The target was a CREG-like beta-barrel domain-containing protein from Mesangiospermae, with this sequence: MGMKAFICLMWLLMWVSQSKGRLLFIPSKPDPNDAAASARWLVSLNFWGVLNTISADLGGAPFGNVVSYSDGLTGAGTGIPYFYLTSLDPTARNALENDKASLTVSEYPLGTCGTKDPMNPTCSKISLTGKLKLVDQQSKEAEFARKALFSKHPEMKDWPKNHNFQFFKLEIENIFLIDWFGGPKPLTVEQYLHPKMNNVGFLVLNLQSAL

The starting binder was a 63-residue minibinder: VSEEDWRRLMGFLAGDDDVVPSPEDWQRILDTFKAAVREEFGIDLNPTQTKLAALQVKQAINA

The binder's third helix lay across a largely hydrophobic site formed by target F25, I26, L45, F47, W48, P109 and L110, bordered by K152 and H153. Its second helix and the preceding loop met target P154, E155, K157 and D158, and several other side chains reached the target's N-terminal helix. All structures and effects on binding here were computed, not measured. Each design was made from the reference, the best sequence up to that point, and compared with it.

## Design 1

A14R+P21T+F41L+Q56K was a predicted improvement over the starting binder and became the reference. Binder L41 packed against target W11 and M14, where phenylalanine had met L13 and M14. K56 gave up glutamine's hydrogen bond to the target F25 backbone, T21 lost proline's contact with target P154, and R14 found no lasting partner. The pose shifted, bringing binder V20 onto target P154 and into a backbone hydrogen bond with K157. The gain may have come from this reseating, but no single replacement could be credited.

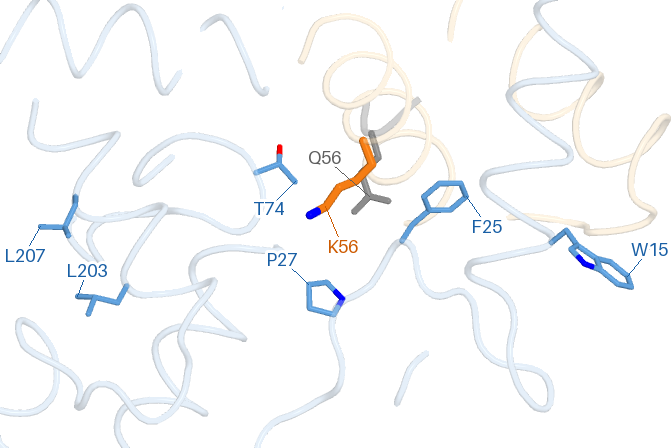
Q56K near target F25, P27 and T74, with the old side chain gray, the new one orange and target residues blue. Here and below, any dashes link polar atoms that lie close in one sampled model; a bond that most other predictions lack is treated as absent in the text.

## Design 2

L41I+Q49L was expected to lower affinity and was dropped. Binder Q49 had hydrogen-bonded to the backbone of target L110. Leucine packed against target F25, I26 and L110 but had no amide to make that bond, while I41 kept target W11 and lost M14. The added hydrophobic contact apparently did not repay these losses.

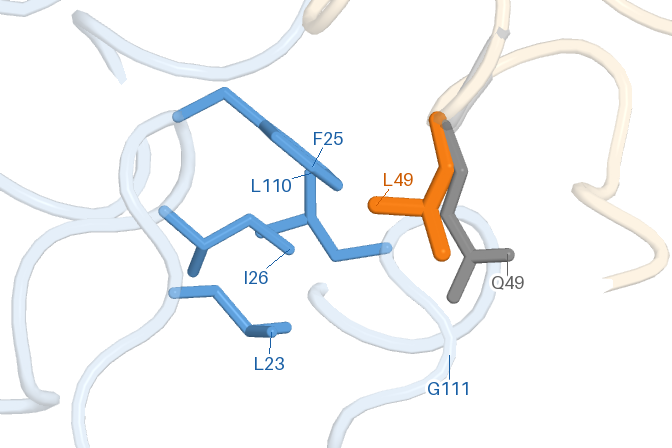
Q49L beside target F25, I26 and L110.

## Design 3

F33K+V37I+I43V+I61K gave a severely compromised predicted affinity and was discarded. No reliable complex emerged, leaving only the old contacts to go on. Binder F33 had rested on target M10 and I61 on target L9, whereas V37 and I43 had only grazed the target. Putting charges at two hydrophobic positions may have disturbed the interface or the binder's own core.

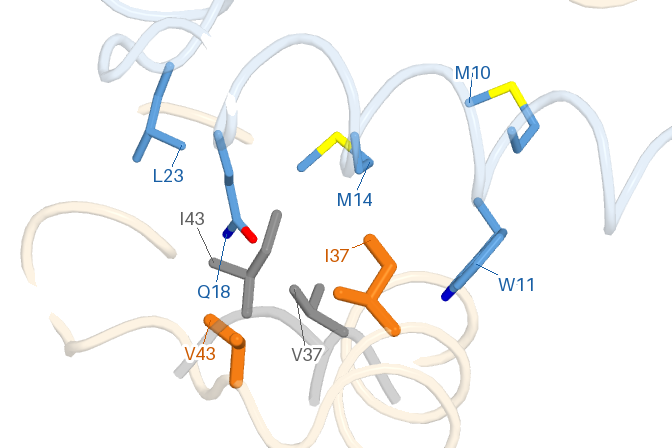
V37I and I43V near target M14, Q18 and L23.

## Design 4

With R14K+T48I, the binder was expected to bind far less tightly, and the reference stood. The complex could not be modelled with confidence. Binder R14 had made no persistent target contact, but T48 had nestled among target F47, W48, P109 and L110. That made T48I the likelier cause, since isoleucine is larger and lacks threonine's hydroxyl.

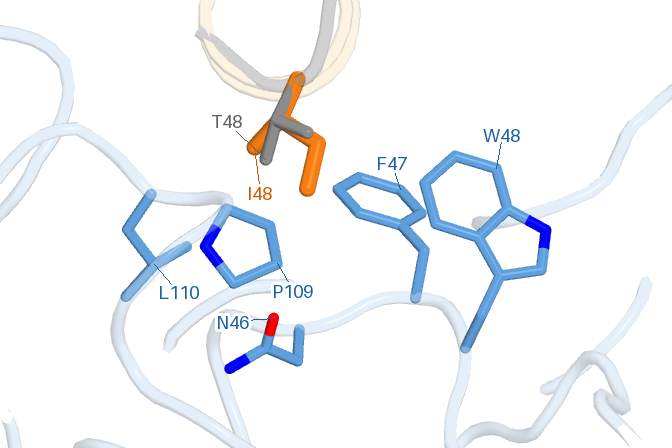
T48I among target F47, W48, P109 and L110.

## Design 5

The R14Q+P23V variant was predicted to bind about as well as the reference and was not carried forward. Binder V23 leaned on target E155 as proline had, and Q14 only brushed target A5. In a shifted pose, binder M10 and L41 gained contacts with the target's N-terminal helix, while V20 lost its backbone bond to target K157. Both edited positions seemed to allow some latitude.

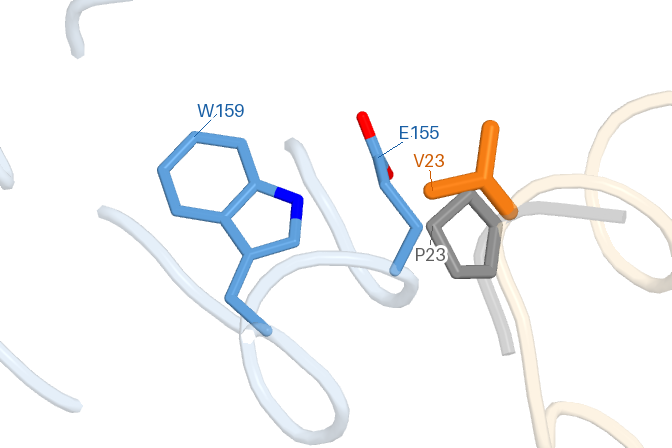
P23V beside target E155 and W159.

## Design 6

F33L+K51H+L55M was a large step backward in predicted binding and was dropped, having yielded no trustworthy pose. Binder K51 had lain along target F47 and W48 while hydrogen-bonding to H153 and the K152 backbone. Lysine suits such a spot, with a hydrocarbon stem for the rings and an amine at its tip, and histidine probably lacked the reach. However, binder F33, on target M10, and L55, on target F47 and K152, had also changed.

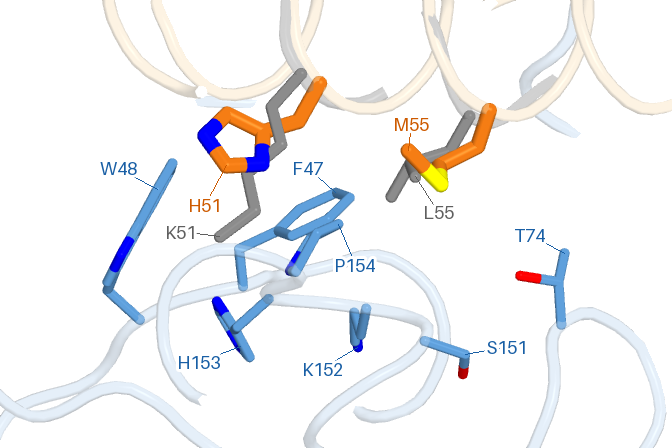
K51H and L55M near target F47, W48, K152 and H153.

## Design 7

T21S+T48V+A53L was expected to weaken affinity and was not kept. Binder V48 retained threonine's packing partners, S21 still skimmed target D158, and L53 added target L12 to alanine's contact with F25. The pose moved, gaining contacts along the target's N-terminal helix, so the contacts did not explain the decline. As with T48I, the hydroxyl at position 48 was gone, which may have mattered.

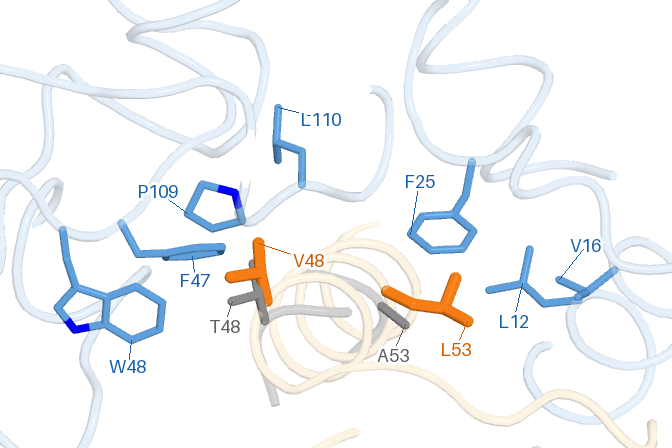
T48V and A53L with target L12, F25, F47, W48, P109 and L110.

## Design 8

K51R+L52A sharply reduced predicted affinity and was set aside. No dependable binding mode was found. Binder L52 had filled the space among target I26, L45, F47 and T74, which alanine would leave largely empty. Arginine kept the charge at position 51, but its broad guanidinium may not have fitted where lysine's amine met target K152 and H153.

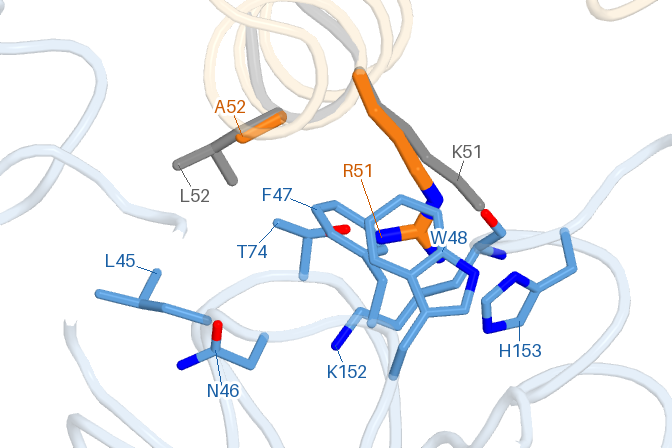
L52A and K51R, with the variant laid onto the earlier design's pose, near target L45, F47, T74, K152 and H153.

## Design 9

With R8A+D25Q+A54L, the binder was expected to bind more tightly, and this became the reference. None of these positions held a sustained target contact before or after. The pose shifted and binder T48 lost target W48, which offered no explanation for the gain. An effect on the binder's own fold was plausible, since glutamine, for instance, generally suits a helix better than aspartate.

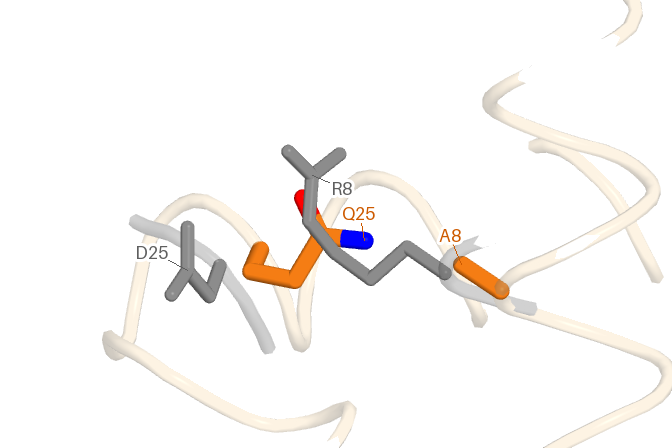
R8A and D25Q, with no target residue close enough to be drawn.

## Design 10

The V20G+Q25R+A53L variant was predicted to bind less tightly and was dropped. Glycine gave up binder V20's packing on target P154, although neighboring T21 and S22 gained backbone bonds to target D158. R25 stayed clear of the target. L53 reached target V16 as well as F25, but in the altered pose binder L52 lost target L45. A53L had now appeared in two weaker designs, suggesting that bulk there might unseat the helix.

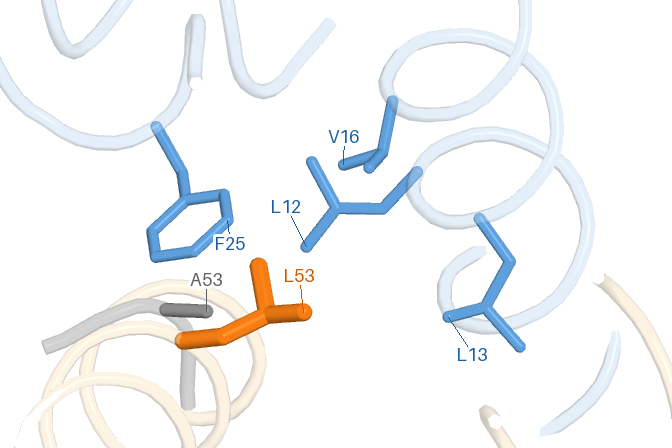
A53L near target V16 and F25.

## Design 11

S22H+K56N was a step backward in predicted binding, and the reference was unchanged. Binder N56 hydrogen-bonded to the target F25 backbone and touched L207, where lysine had simply packed on F25. H22 made a backbone bond to target D158, which serine had only grazed. As the pose shifted, binder T48 regained target W48 and P23 lost target E155. The new hydrogen bonds were evidently not enough, and the cause of the decline remained unclear.

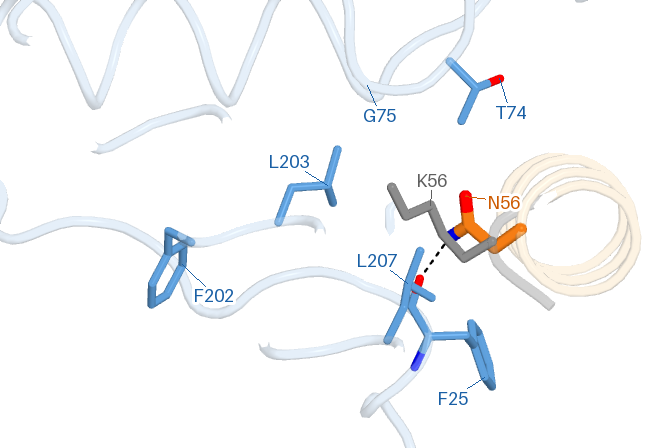
K56N near target F25 and L207.

## Design 12

L41E+L55F was expected to raise affinity and became the reference. Binder F55 kept leucine's partners, target F47 and K152, probably offering a broader face to the aromatic ring and the lysine stem. E41 lay against target W15, whereas leucine had been on L13. The pose also adjusted, bringing binder P47 onto target W48. Either replacement could have driven the gain.

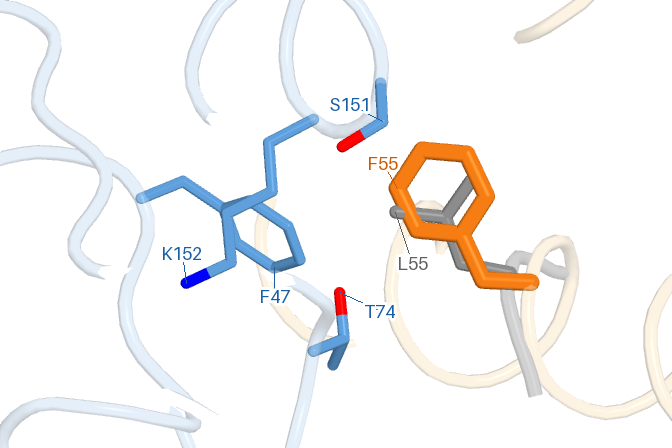
L55F beside target F47 and K152.

## Design 13

T21S+E41F+F55L gave a much weaker predicted affinity and was discarded. Binder F41 spread over target M10, W11 and M14 in place of W15, and S21 remained marginal at target D158. L55 still met target F47 and K152, but binder P47 came off target W48. Removing E41 and F55 together supported the value of that pair without separating their contributions.

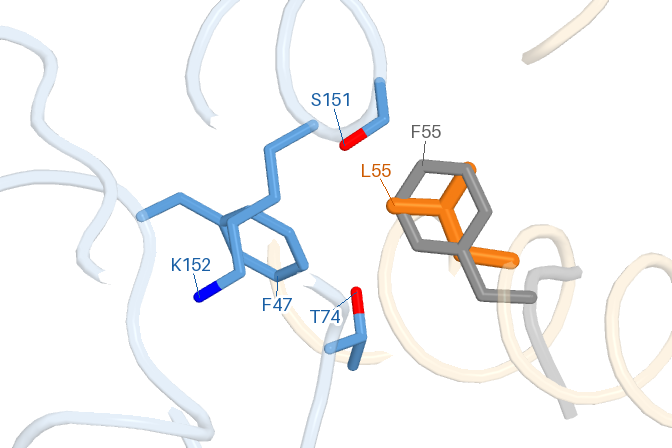
F55L beside target F47 and K152.

## Design 14

With L9F+V20Q+K51H, the binder was expected to bind far less tightly, so the reference stayed. Binder H51 still packed on target F47 and W48 but made neither of lysine's hydrogen bonds to K152 and H153. Q20 lost both valine's packing on target P154 and its backbone bond to K157, while F9 made no stable target contact. The shifted pose brought binder F55 to target S151 and V57 to target L12, apparently poor compensation for loosening two anchors.

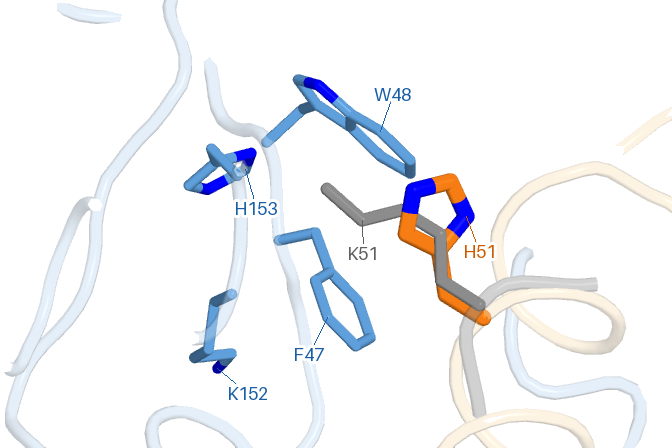
K51H with target F47, W48, K152 and H153.

## Design 15

The E40K+K51L+K56R variant was predicted to bind much more weakly and was not retained. Binder L51 kept only target F47, losing W48 and the hydrogen bonds to K152 and H153. In a changed pose, K40 met target M10 and L13 instead of W11, and R56 reached target W15 and L203 as well as F25. Every design that replaced K51 had fared much worse, pointing to a need for lysine's reach and amine, although it was never changed alone.

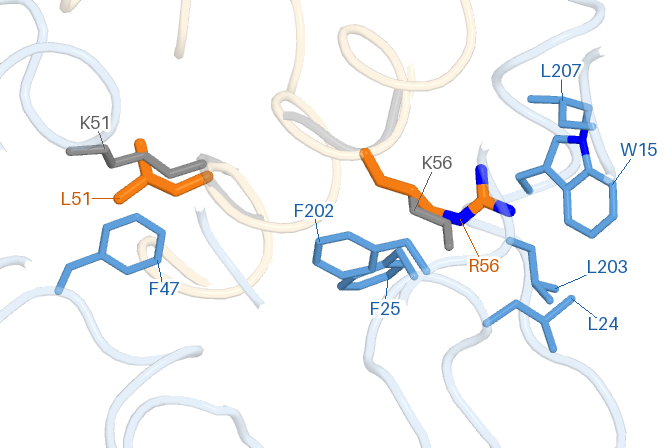
K56R and K51L with target W15, F25, F47 and L203.

## Design 16

P23M+E40N+Q49K+L52Y was a major step backward in predicted binding and was dropped. It could not be placed on the target with any certainty. Binder L52 had fitted among target F25, I26, L45 and F47, where tyrosine was probably too bulky and polar. Q49K removed the amide that bonded to the target L110 backbone. Binder P23 and E40, previously on target E155 and W11, changed too, so the cause could not be isolated.

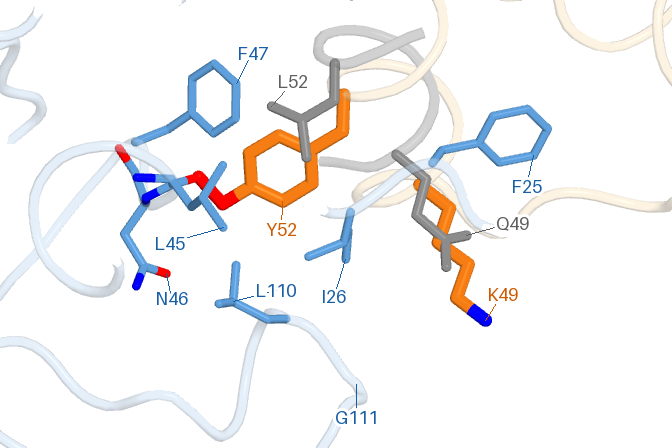
L52Y and Q49K among target F25, I26, L45, F47 and L110.

## What the target wants

The best overall was design 12, which combined the replacements from designs 1, 9 and 12: VSEEDWRALMGFLRGDDDVVTSPEQWQRILDTFKAAVREEEGIDLNPTQTKLALFKVKQAINA

It differed from the start by R8A+A14R+P21T+D25Q+F41E+A54L+L55F+Q56K and was predicted to bind far better, with a confidently modelled interface.

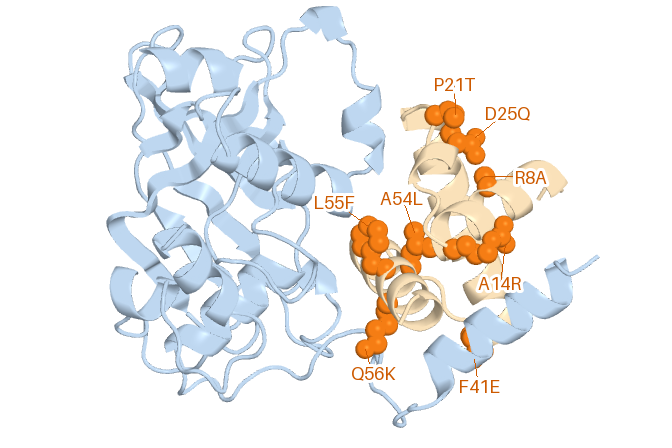
The whole final complex, with the target pale blue, the binder pale orange and side chains that differ from the start as orange spheres.

The predictions favored an interface centered on the binder's third helix, though every inference came from combined replacements. Binder position 51 wanted lysine, lying over target F47 and W48 and bonding to K152 and H153. Position 52 wanted a medium aliphatic side chain, leucine, among target F25, I26, L45 and F47. Binder T48 supplied a small polar fit beside target P109 and L110, whose backbone took hydrogen bonds from the amides of binder N46 and Q49. Against target F25, the predictions favored a small A53 and a long K56. They also favored F55 on target F47 and K152, together with E41 on target W15.

Beyond that helix, binder V20 provided compact hydrophobic packing on target P154. Binder F12 and W26 also met that proline, with W26 bonding to target E155, but neither was varied.

The predictions argued against replacing binder K51, shrinking or enlarging L52, making T48 or Q49 purely hydrophobic, adding bulk at A53, putting glycine or glutamine at V20, or introducing charges at F33 and I61. Extra contacts alone, especially with the target's N-terminal helix, were no reliable sign of tighter predicted binding.